# Mutating a nanobody against a Diversispora ACB domain

How does a protein grip a surface that water already suits so well? This site, on an ACB domain-containing protein from Diversispora, mixes asparagines, carboxylates and lysines with a few hydrophobic side chains, mostly on helices. Each polar group that a binder buries gives up water and needs a partner in return.

Target sequence: MAQDLFKQAGDNFTALVSSANVSNEDQLKAYGWYKQATVGDASSTRPTGLFSKETAKWDAWFERKGKSQDEAKQEYINWVNELRVKYA

Starting nanobody: QVQLVESGGGLVQPGGSLRLSCAASGFTFRKYIMNWYRQVPGQGLEWVTSITSGGSTYYADSVKGRFTVSRDNPKSTVSLQMNSLKPEDTGVYYCMAEDLFDDDDYHWGQGTQVTVSS

A model of the two together, with the target as the first chain:
Amino acid sequence: MAQDLFKQAGDNFTALVSSANVSNEDQLKAYGWYKQATVGDASSTRPTGLFSKETAKWDAWFERKGKSQDEAKQEYINWVNELRVKYA
Amino acid sequence: QVQLVESGGGLVQPGGSLRLSCAASGFTFRKYIMNWYRQVPGQGLEWVTSITSGGSTYYADSVKGRFTVSRDNPKSTVSLQMNSLKPEDTGVYYCMAEDLFDDDDYHWGQGTQVTVSS
């Protein structure tokens, strides 16, 4: 089922981050799809400041605004699979 | 025994330049966001610049166009090129490493003094 594959991708991503030096940009892309998949659209209120890690996370999530939760689940799965190859 | 060690501070005339360096050891440098902060006399701690593991850079408005941050992941160093220095840039400059998601995973250096004075 699609939810089982999504949960598995989350578990795989967690394991990958624990064992490899996944870049900030690759992690942010995973985060953005994950939040779009689980919550939907990011709030319209960007966190304060020019930069902070919360701002970077919100920007990654906001970039995926308008994608359905089902689309975002598939994109997350695809991205995590890509990362597992890249950091193999 | 995580360490961040800043160097390159000193006394410089207004309009001059300095290059700060921060050497990291005891942790996996390349996965951390690297930051420069400064403690300005009579003011609190001020964010100066950040650079992500992939090289994206961010600057406070007060230093844009004058300061350039860079990092060398193989050498576990981050650098700050400071040009066109002003007296208001005087302060103790700190290197700070932080994990993108784990708020408890951060490290501070001990600082290096920059003094801009005629």

Every structure and binding effect here comes from computation rather than measurement. Residues are numbered sequentially along each chain, not by an antibody scheme. Each step mutates the parent sequence, meaning the best nanobody so far, and is judged against it.

## p.Ser53Leu + p.Glu98Ser

Q: Binder Ser53, in CDR2, hydrogen-bonds with target Asn24, while Glu98, in CDR3, rests against target Lys53. What are these mutations likely to do to binding?

A: Likely diminish it greatly. No reliable complex emerges. Losing the serine hydroxyl or the acid beside the lysine could be responsible.

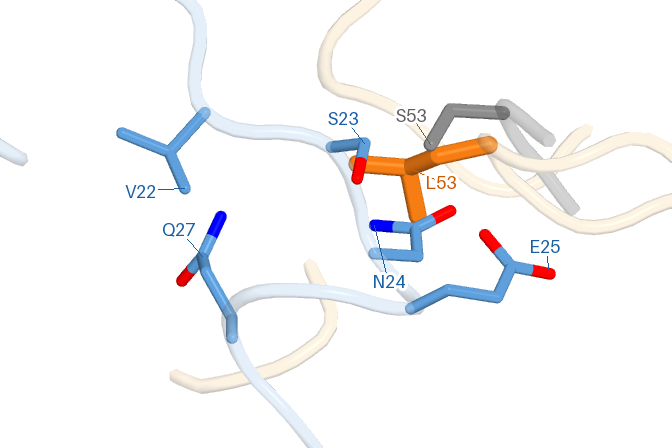
p.Ser53Leu near target Asn24 and Glu25, superimposed on the parent, with old side chains gray, new ones orange and target residues blue. The close-ups each come from a single predicted structure, whose polar contacts are dashed; the description keeps to bonds found in a majority of the models.

## p.Gly54Glu + p.Ser56Thr

Q: In CDR2, the Gly54 backbone and Ser56 both hydrogen-bond to target Glu25. Is this variant expected to keep, gain or lose binding?

A: Likely to gain binding, so it becomes the parent sequence. Both bonds survive, and the binder's Gly55 backbone joins in. The new Glu54 lies against target Ser23 and Glu25 and hydrogen-bonds to Ser23. This richer network may outweigh repulsion from target Glu25 and Asp26, though neither mutation is tested alone here.

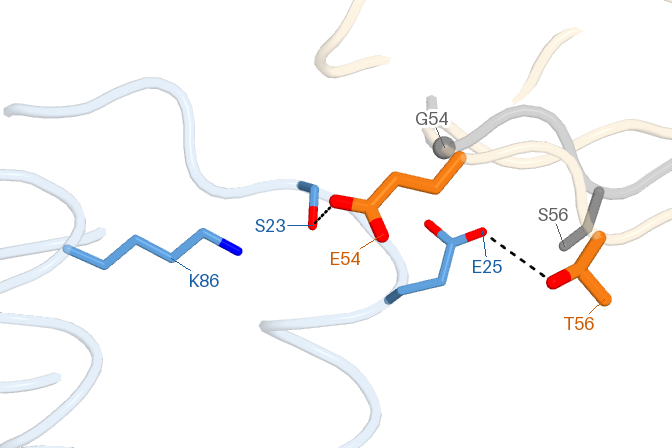
p.Gly54Glu + p.Ser56Thr with target Ser23, Glu25 and Lys86.

## p.Asn35Met + p.Ser53Glu

Q: Asn35, in CDR1, only grazes target Phe51, while Ser53 nestles against target Ser23 and Asn24. What is the predicted net effect on binding?

A: A large net loss, with no dependable pose. Glutamate may be too long for the serine's niche, but the methionine could also contribute.

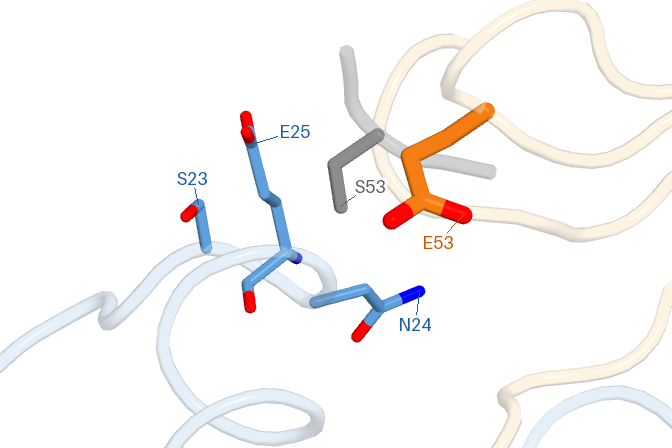
p.Ser53Glu with target Ser23, Asn24 and Glu25.

## p.Thr52Leu + p.Leu100Glu

Q: Thr52, in CDR2, touches target Asn24 and hydrogen-bonds to Glu25. Leu100, in CDR3, meets target Leu28, and its backbone bonds to target Lys53. What is this pair likely to do to binding?

A: Likely diminish it sharply, leaving no credible docking. One plausible cost is placing a carboxylate against the target's hydrophobic Leu28.

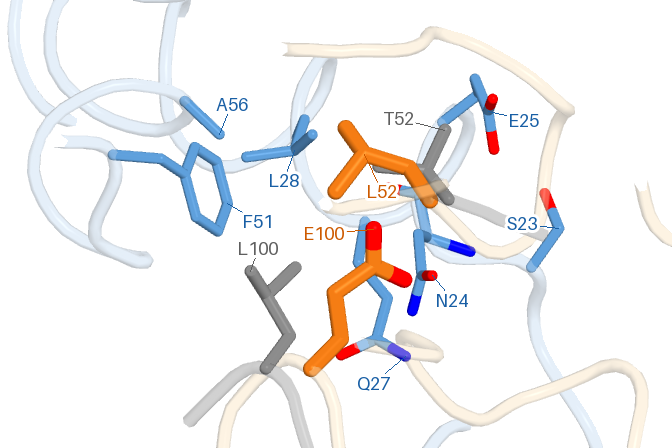
p.Thr52Leu + p.Leu100Glu near target Asn24, Glu25 and Leu28, superimposed on the parent.

## p.Gly55Phe + p.Thr56Ser

Q: Binder Gly55, through its backbone, and Thr56 both hydrogen-bond to target Glu25. Should we expect binding to be kept, gained or lost?

A: Likely lost, by a wide margin. The binder shifts, and neither new residue holds a lasting contact. Serine served at 56 in the starting design, so suspicion falls on phenylalanine, which may distort a turn that needs glycine's flexibility.

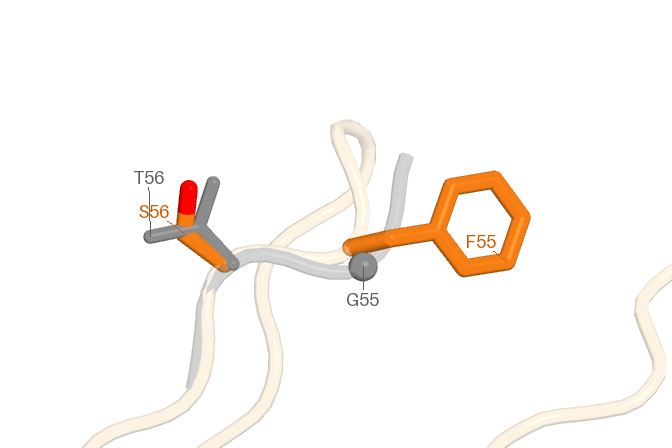
p.Gly55Phe + p.Thr56Ser, with the parent superimposed on the variant.

## p.Ser50Tyr + p.Thr52Ile

Q: In CDR2, Ser50 leans on target Phe51, and Thr52 engages target Asn24 and Glu25. What net effect on binding is predicted?

A: A net loss. Tyr50 reaches target Ser52, Thr55 and Ala56 and hydrogen-bonds to Asp59, while Ile52 touches target Asn24, Glu25 and Leu28. However, binder Trp47 leaves target Phe51, and CDR2 loses packing against target Ser23. The added bulk may buy new contacts by disturbing better ones.

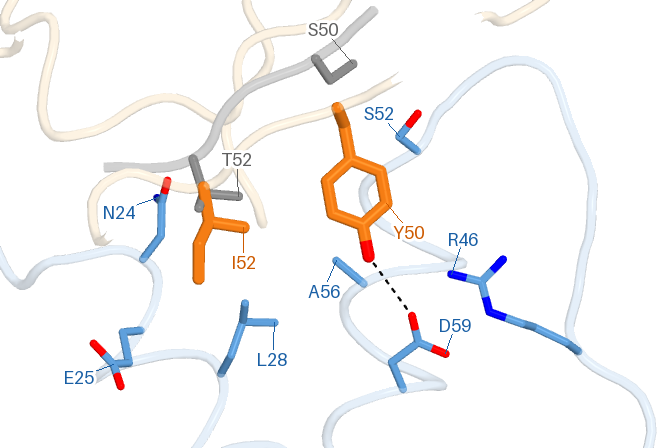
p.Ser50Tyr + p.Thr52Ile with target Asn24, Glu25, Leu28, Ser52, Ala56 and Asp59.

## p.Gly55Tyr + p.Asp99Gly

Q: The backbone of Gly55 bonds to target Glu25, and that of Asp99, in CDR3, to target Lys53. What is likely to happen to binding?

A: Likely a steep decline, with no trustworthy pose. Backbone bonds depend on loop shape, which a ring at 55 or a flexible glycine at 99 could upset.

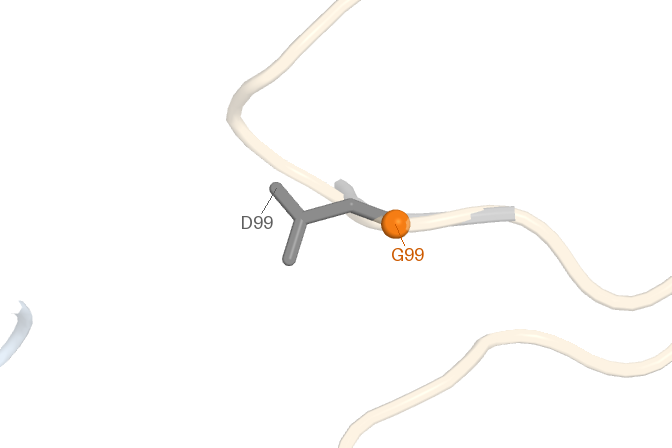
p.Asp99Gly, superimposed on the parent.

## p.Tyr58Pro + p.Leu100Phe

Q: Tyr58, in CDR2, covers target Phe51 and Ala56, and Leu100 sits against target Leu28. Is the variant expected to keep, gain or lose binding?

A: Likely to lose much of it, as no convincing complex forms. Proline removes an aromatic surface and a backbone NH, while phenylalanine may crowd CDR3. We cannot separate their effects.

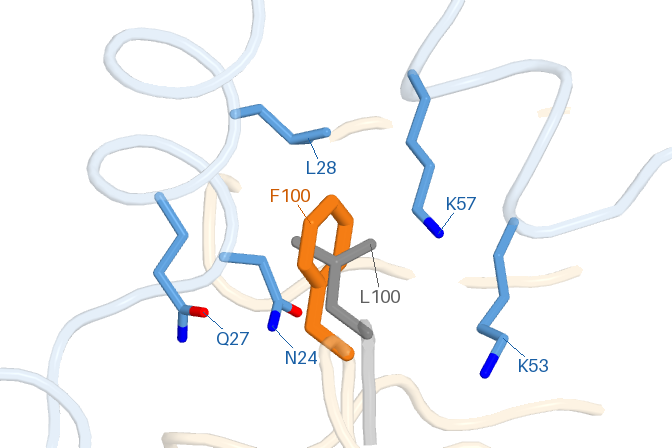
p.Leu100Phe near target Asn24, Leu28 and Lys57, superimposed on the parent.

## p.Thr52Leu

Q: Binder Thr52 touches target Asn24 and hydrogen-bonds to Glu25. What is the predicted net effect of this mutation alone?

A: A net gain in binding, and a new parent sequence. Leu52 gives up the hydrogen bond but fits against target Asn24 and Glu25, and binder Thr56 now presses on Glu25 too. With other donors serving that carboxylate, packing seems worth more than another hydroxyl. The earlier loss with this mutation therefore points to p.Leu100Glu.

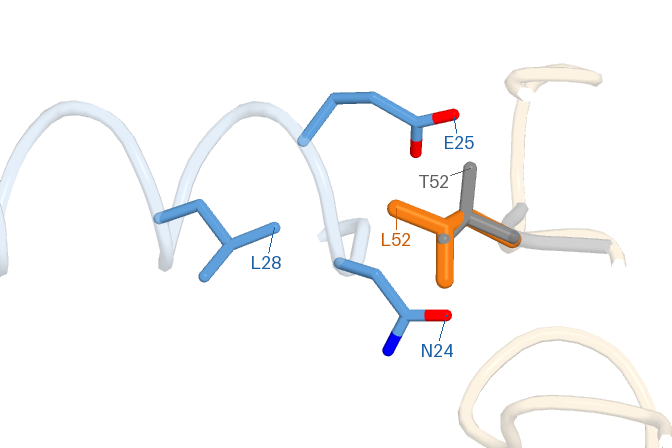
p.Thr52Leu with target Asn24, Glu25 and Leu28.

## p.Glu54Gly

Q: Binder Glu54 hydrogen-bonds to target Ser23 and Glu25, and now also forms a salt bridge with target Lys86. What is this reversion likely to do to binding?

A: Likely diminish it greatly. The nanobody docks differently, with Gly54 merely brushing target Val22, Asn24 and Gln27. The starting design managed with glycine, but in this background the glutamate appears to anchor the pose.

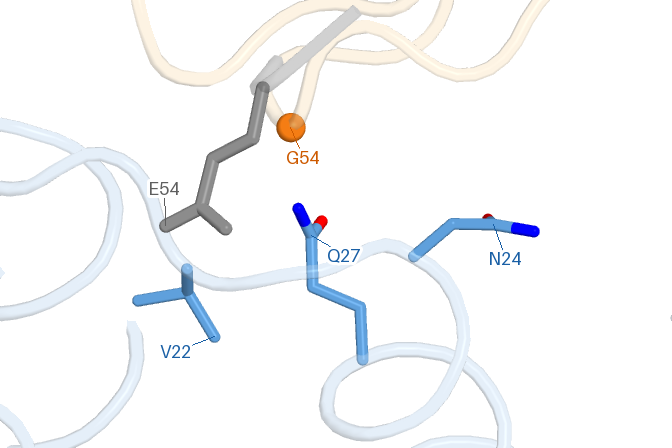
p.Glu54Gly with target Val22, Asn24 and Gln27, the parent superimposed on the variant.

## p.Leu52Tyr + p.Glu54Asp

Q: Binder Leu52 fits against target Asn24 and Glu25, while Glu54 links target Ser23, Glu25 and Lys86. Do we expect this variant to keep, gain or lose binding?

A: Likely to lose it heavily, in a different pose. Tyr52 touches only target Asn24. Asp54 contacts target Ser23 and the Asn24 backbone, without the salt bridge. Aspartate may be too short, or tyrosine too large.

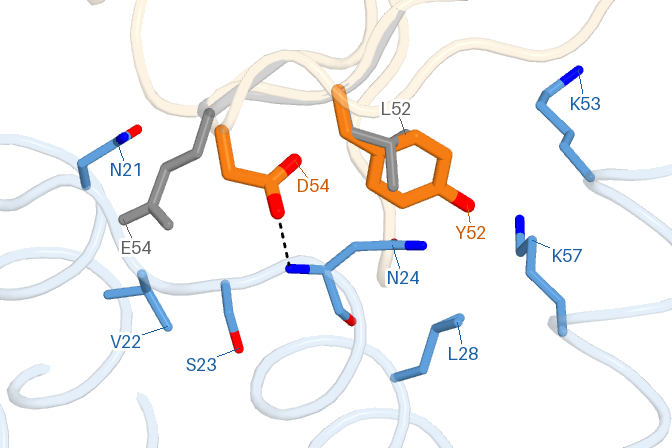
p.Leu52Tyr + p.Glu54Asp with target Ser23, Asn24 and Leu28, the parent superimposed on the variant.

## p.Glu54Ala + p.Leu100Phe

Q: Binder Glu54 holds target Ser23, Glu25 and Lys86, and Leu100 meets target Leu28. What is the computed net effect on binding?

A: A large net loss, and again the pose changes. Phe100 spreads across target Gln27, Leu28, Tyr31 and Lys57, while Ala54 touches target Ser23 and bonds through its backbone to Asn24. Losing the glutamate could suffice to explain the result.

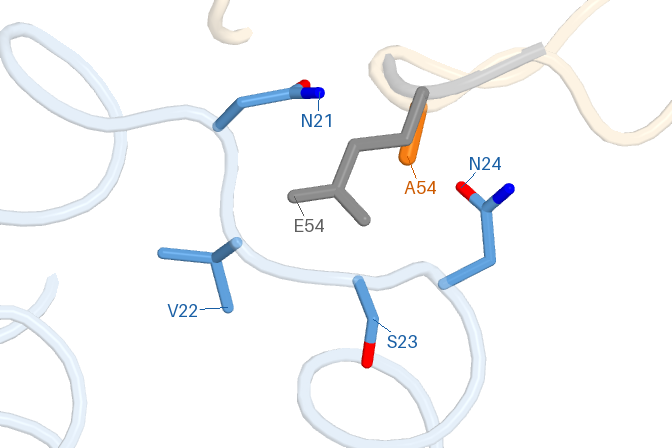
p.Glu54Ala with target Ser23 and Asn24, the parent superimposed on the variant.

## p.Arg30Thr + p.Ile33Leu

Q: In CDR1, Arg30 skims target Asn21 and Ser23, and Ile33 lies against target Lys53. What are these mutations likely to do to binding?

A: Likely enhance it, and both enter the parent sequence. Thr30 hydrogen-bonds to target Asn21. Leu33 keeps the lysine contact and adds a backbone bond to target Asn24, while the binder's Leu100 backbone gains one to target Lys57. Moving the side-chain branch away from the backbone at 33 may let the loop settle.

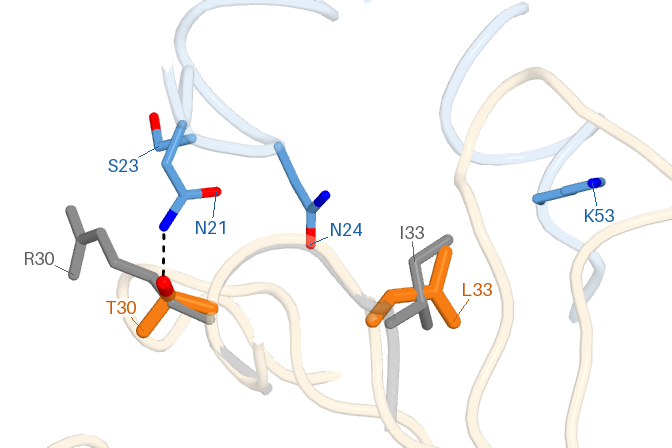
p.Arg30Thr + p.Ile33Leu with target Asn21, Ser23, Asn24 and Lys53.

## p.Glu54Gly + p.Thr56Ser

Q: Binder Glu54 engages target Ser23, Glu25 and Lys86, and Thr56 both touches and hydrogen-bonds to Glu25. Is binding expected to be kept, gained or lost?

A: Likely lost to a large degree, with no reliable docking. These are the starting residues, so the mutations adopted since may depend on the CDR2 network that replaced them.

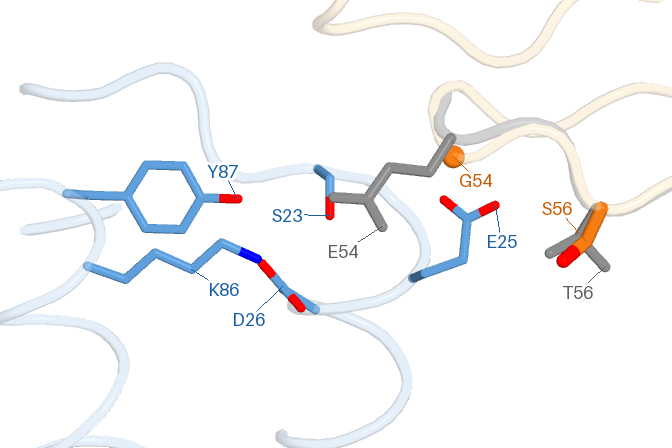
p.Glu54Gly + p.Thr56Ser near target Ser23, Glu25 and Lys86, superimposed on the parent.

## p.Thr28Asn + p.Leu100Gln

Q: Thr28, in CDR1, hardly reaches target Asn21. Leu100 contacts target Asn24 and Leu28, with its backbone bonded to Lys57. What net effect do we predict?

A: A large net loss in binding, without a settled pose. Since position 28 is peripheral, the likelier cause is a polar amide replacing leucine's hydrophobic contact.

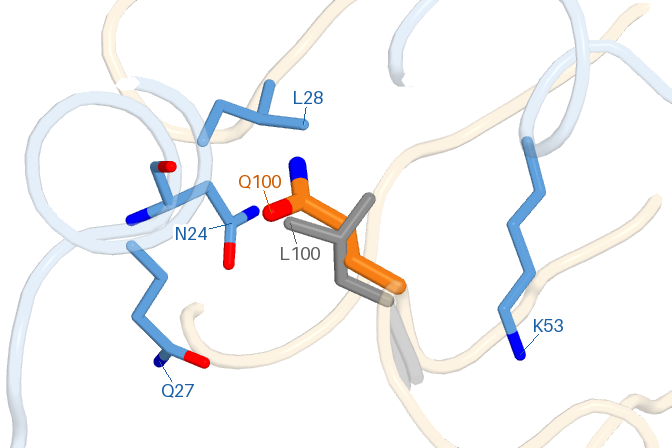
p.Leu100Gln with target Asn24, Gln27, Leu28 and Lys53.

## p.Lys31Asn + p.Leu100Trp

Q: The backbone of Lys31, in CDR1, bonds to target Asn21 and Asn24, and Leu100 lies against target Asn24 and Leu28. What is this pair likely to do to binding?

A: Likely diminish it. Asn31 bonds to the target backbone at Val17, Ala20 and Val22, and Trp100 extends to target Lys53 and Ala56. Yet binder Leu33 and Ser53 each give up a bond to target Asn24, and Thr30 its bond to target Asn21. The new contacts may come at the expense of that existing fit.

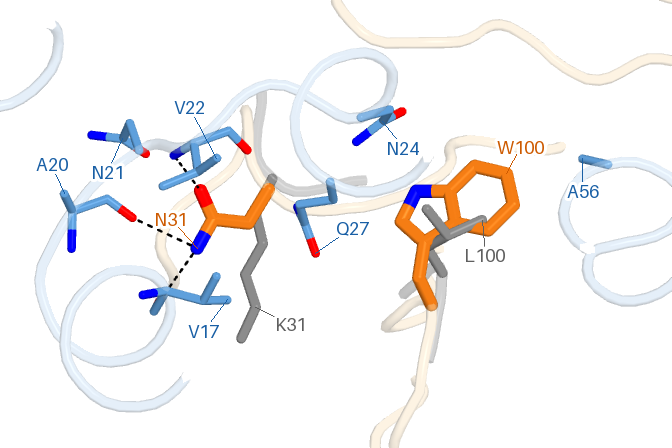
p.Lys31Asn + p.Leu100Trp with target Val17, Ala20, Val22, Asn24 and Ala56.

## p.Thr30Arg

Q: Binder Thr30 hydrogen-bonds to target Asn21. Is this reversion expected to keep, gain or lose binding?

A: Likely to keep it, and the parent sequence stays unchanged. Arg30 bonds to the backbone of target Asn21 instead. Since either residue serves, the earlier CDR1 gain probably comes from p.Ile33Leu.

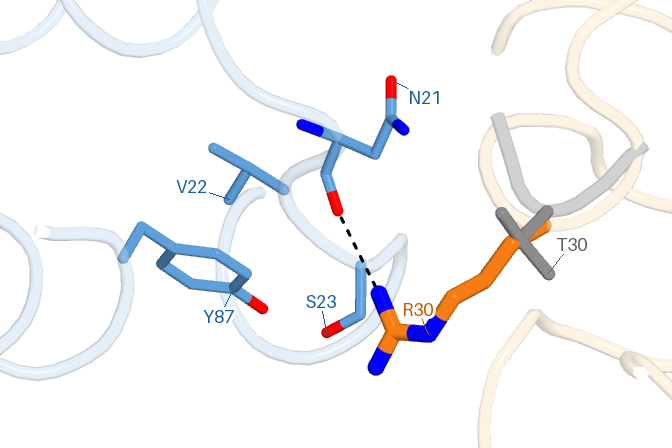
p.Thr30Arg with target Asn21, Val22, Ser23 and Tyr87.

## What this target wants

The best design carries p.Arg30Thr + p.Ile33Leu + p.Thr52Leu + p.Gly54Glu + p.Ser56Thr. It is predicted to bind far better than the start, with moderate confidence in the modelled interface.

Final nanobody: QVQLVESGGGLVQPGGSLRLSCAASGFTFTKYLMNWYRQVPGQGLEWVTSILSEGTTYYADSVKGRFTVSRDNPKSTVSLQMNSLKPEDTGVYYCMAEDLFDDDDYHWGQGTQVTVSS

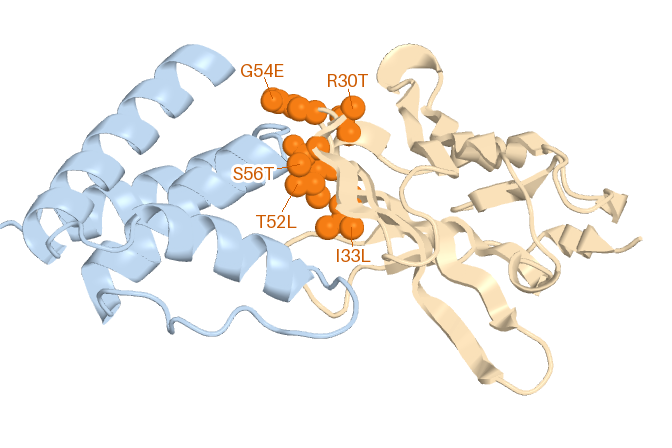
The final complex, target pale blue and binder pale orange, with side chains that differ from the start as orange spheres.

The predictions favor a CDR2 fitted closely to the target's Ser23, Asn24 and Glu25. That means leucine at 52 for packing, a small hydroxyl at 53, glutamate at 54 reaching target Ser23 and Lys86, glycine at 55, and threonine at 56 bonding to target Glu25. In CDR1, they favor leucine at 33 and accept threonine or arginine at 30.

In CDR3, they favor keeping Leu100 against target Leu28. The modelled interface also retains binder Phe101 against target Gln27, Tyr31 and Lys57, and binder Glu98, Asp99 and Asp103 around target Lys53.

The clearest thing to avoid is removing the binder's Glu54 side chain. Larger residues at 53, rings at 50, 52 or 55, proline at 58, and polar or aromatic replacements at 100 also accompany predicted losses, though always alongside another mutation. Added contacts appear to help only when the hydrogen-bond network around target Asn24 and Glu25 largely survives.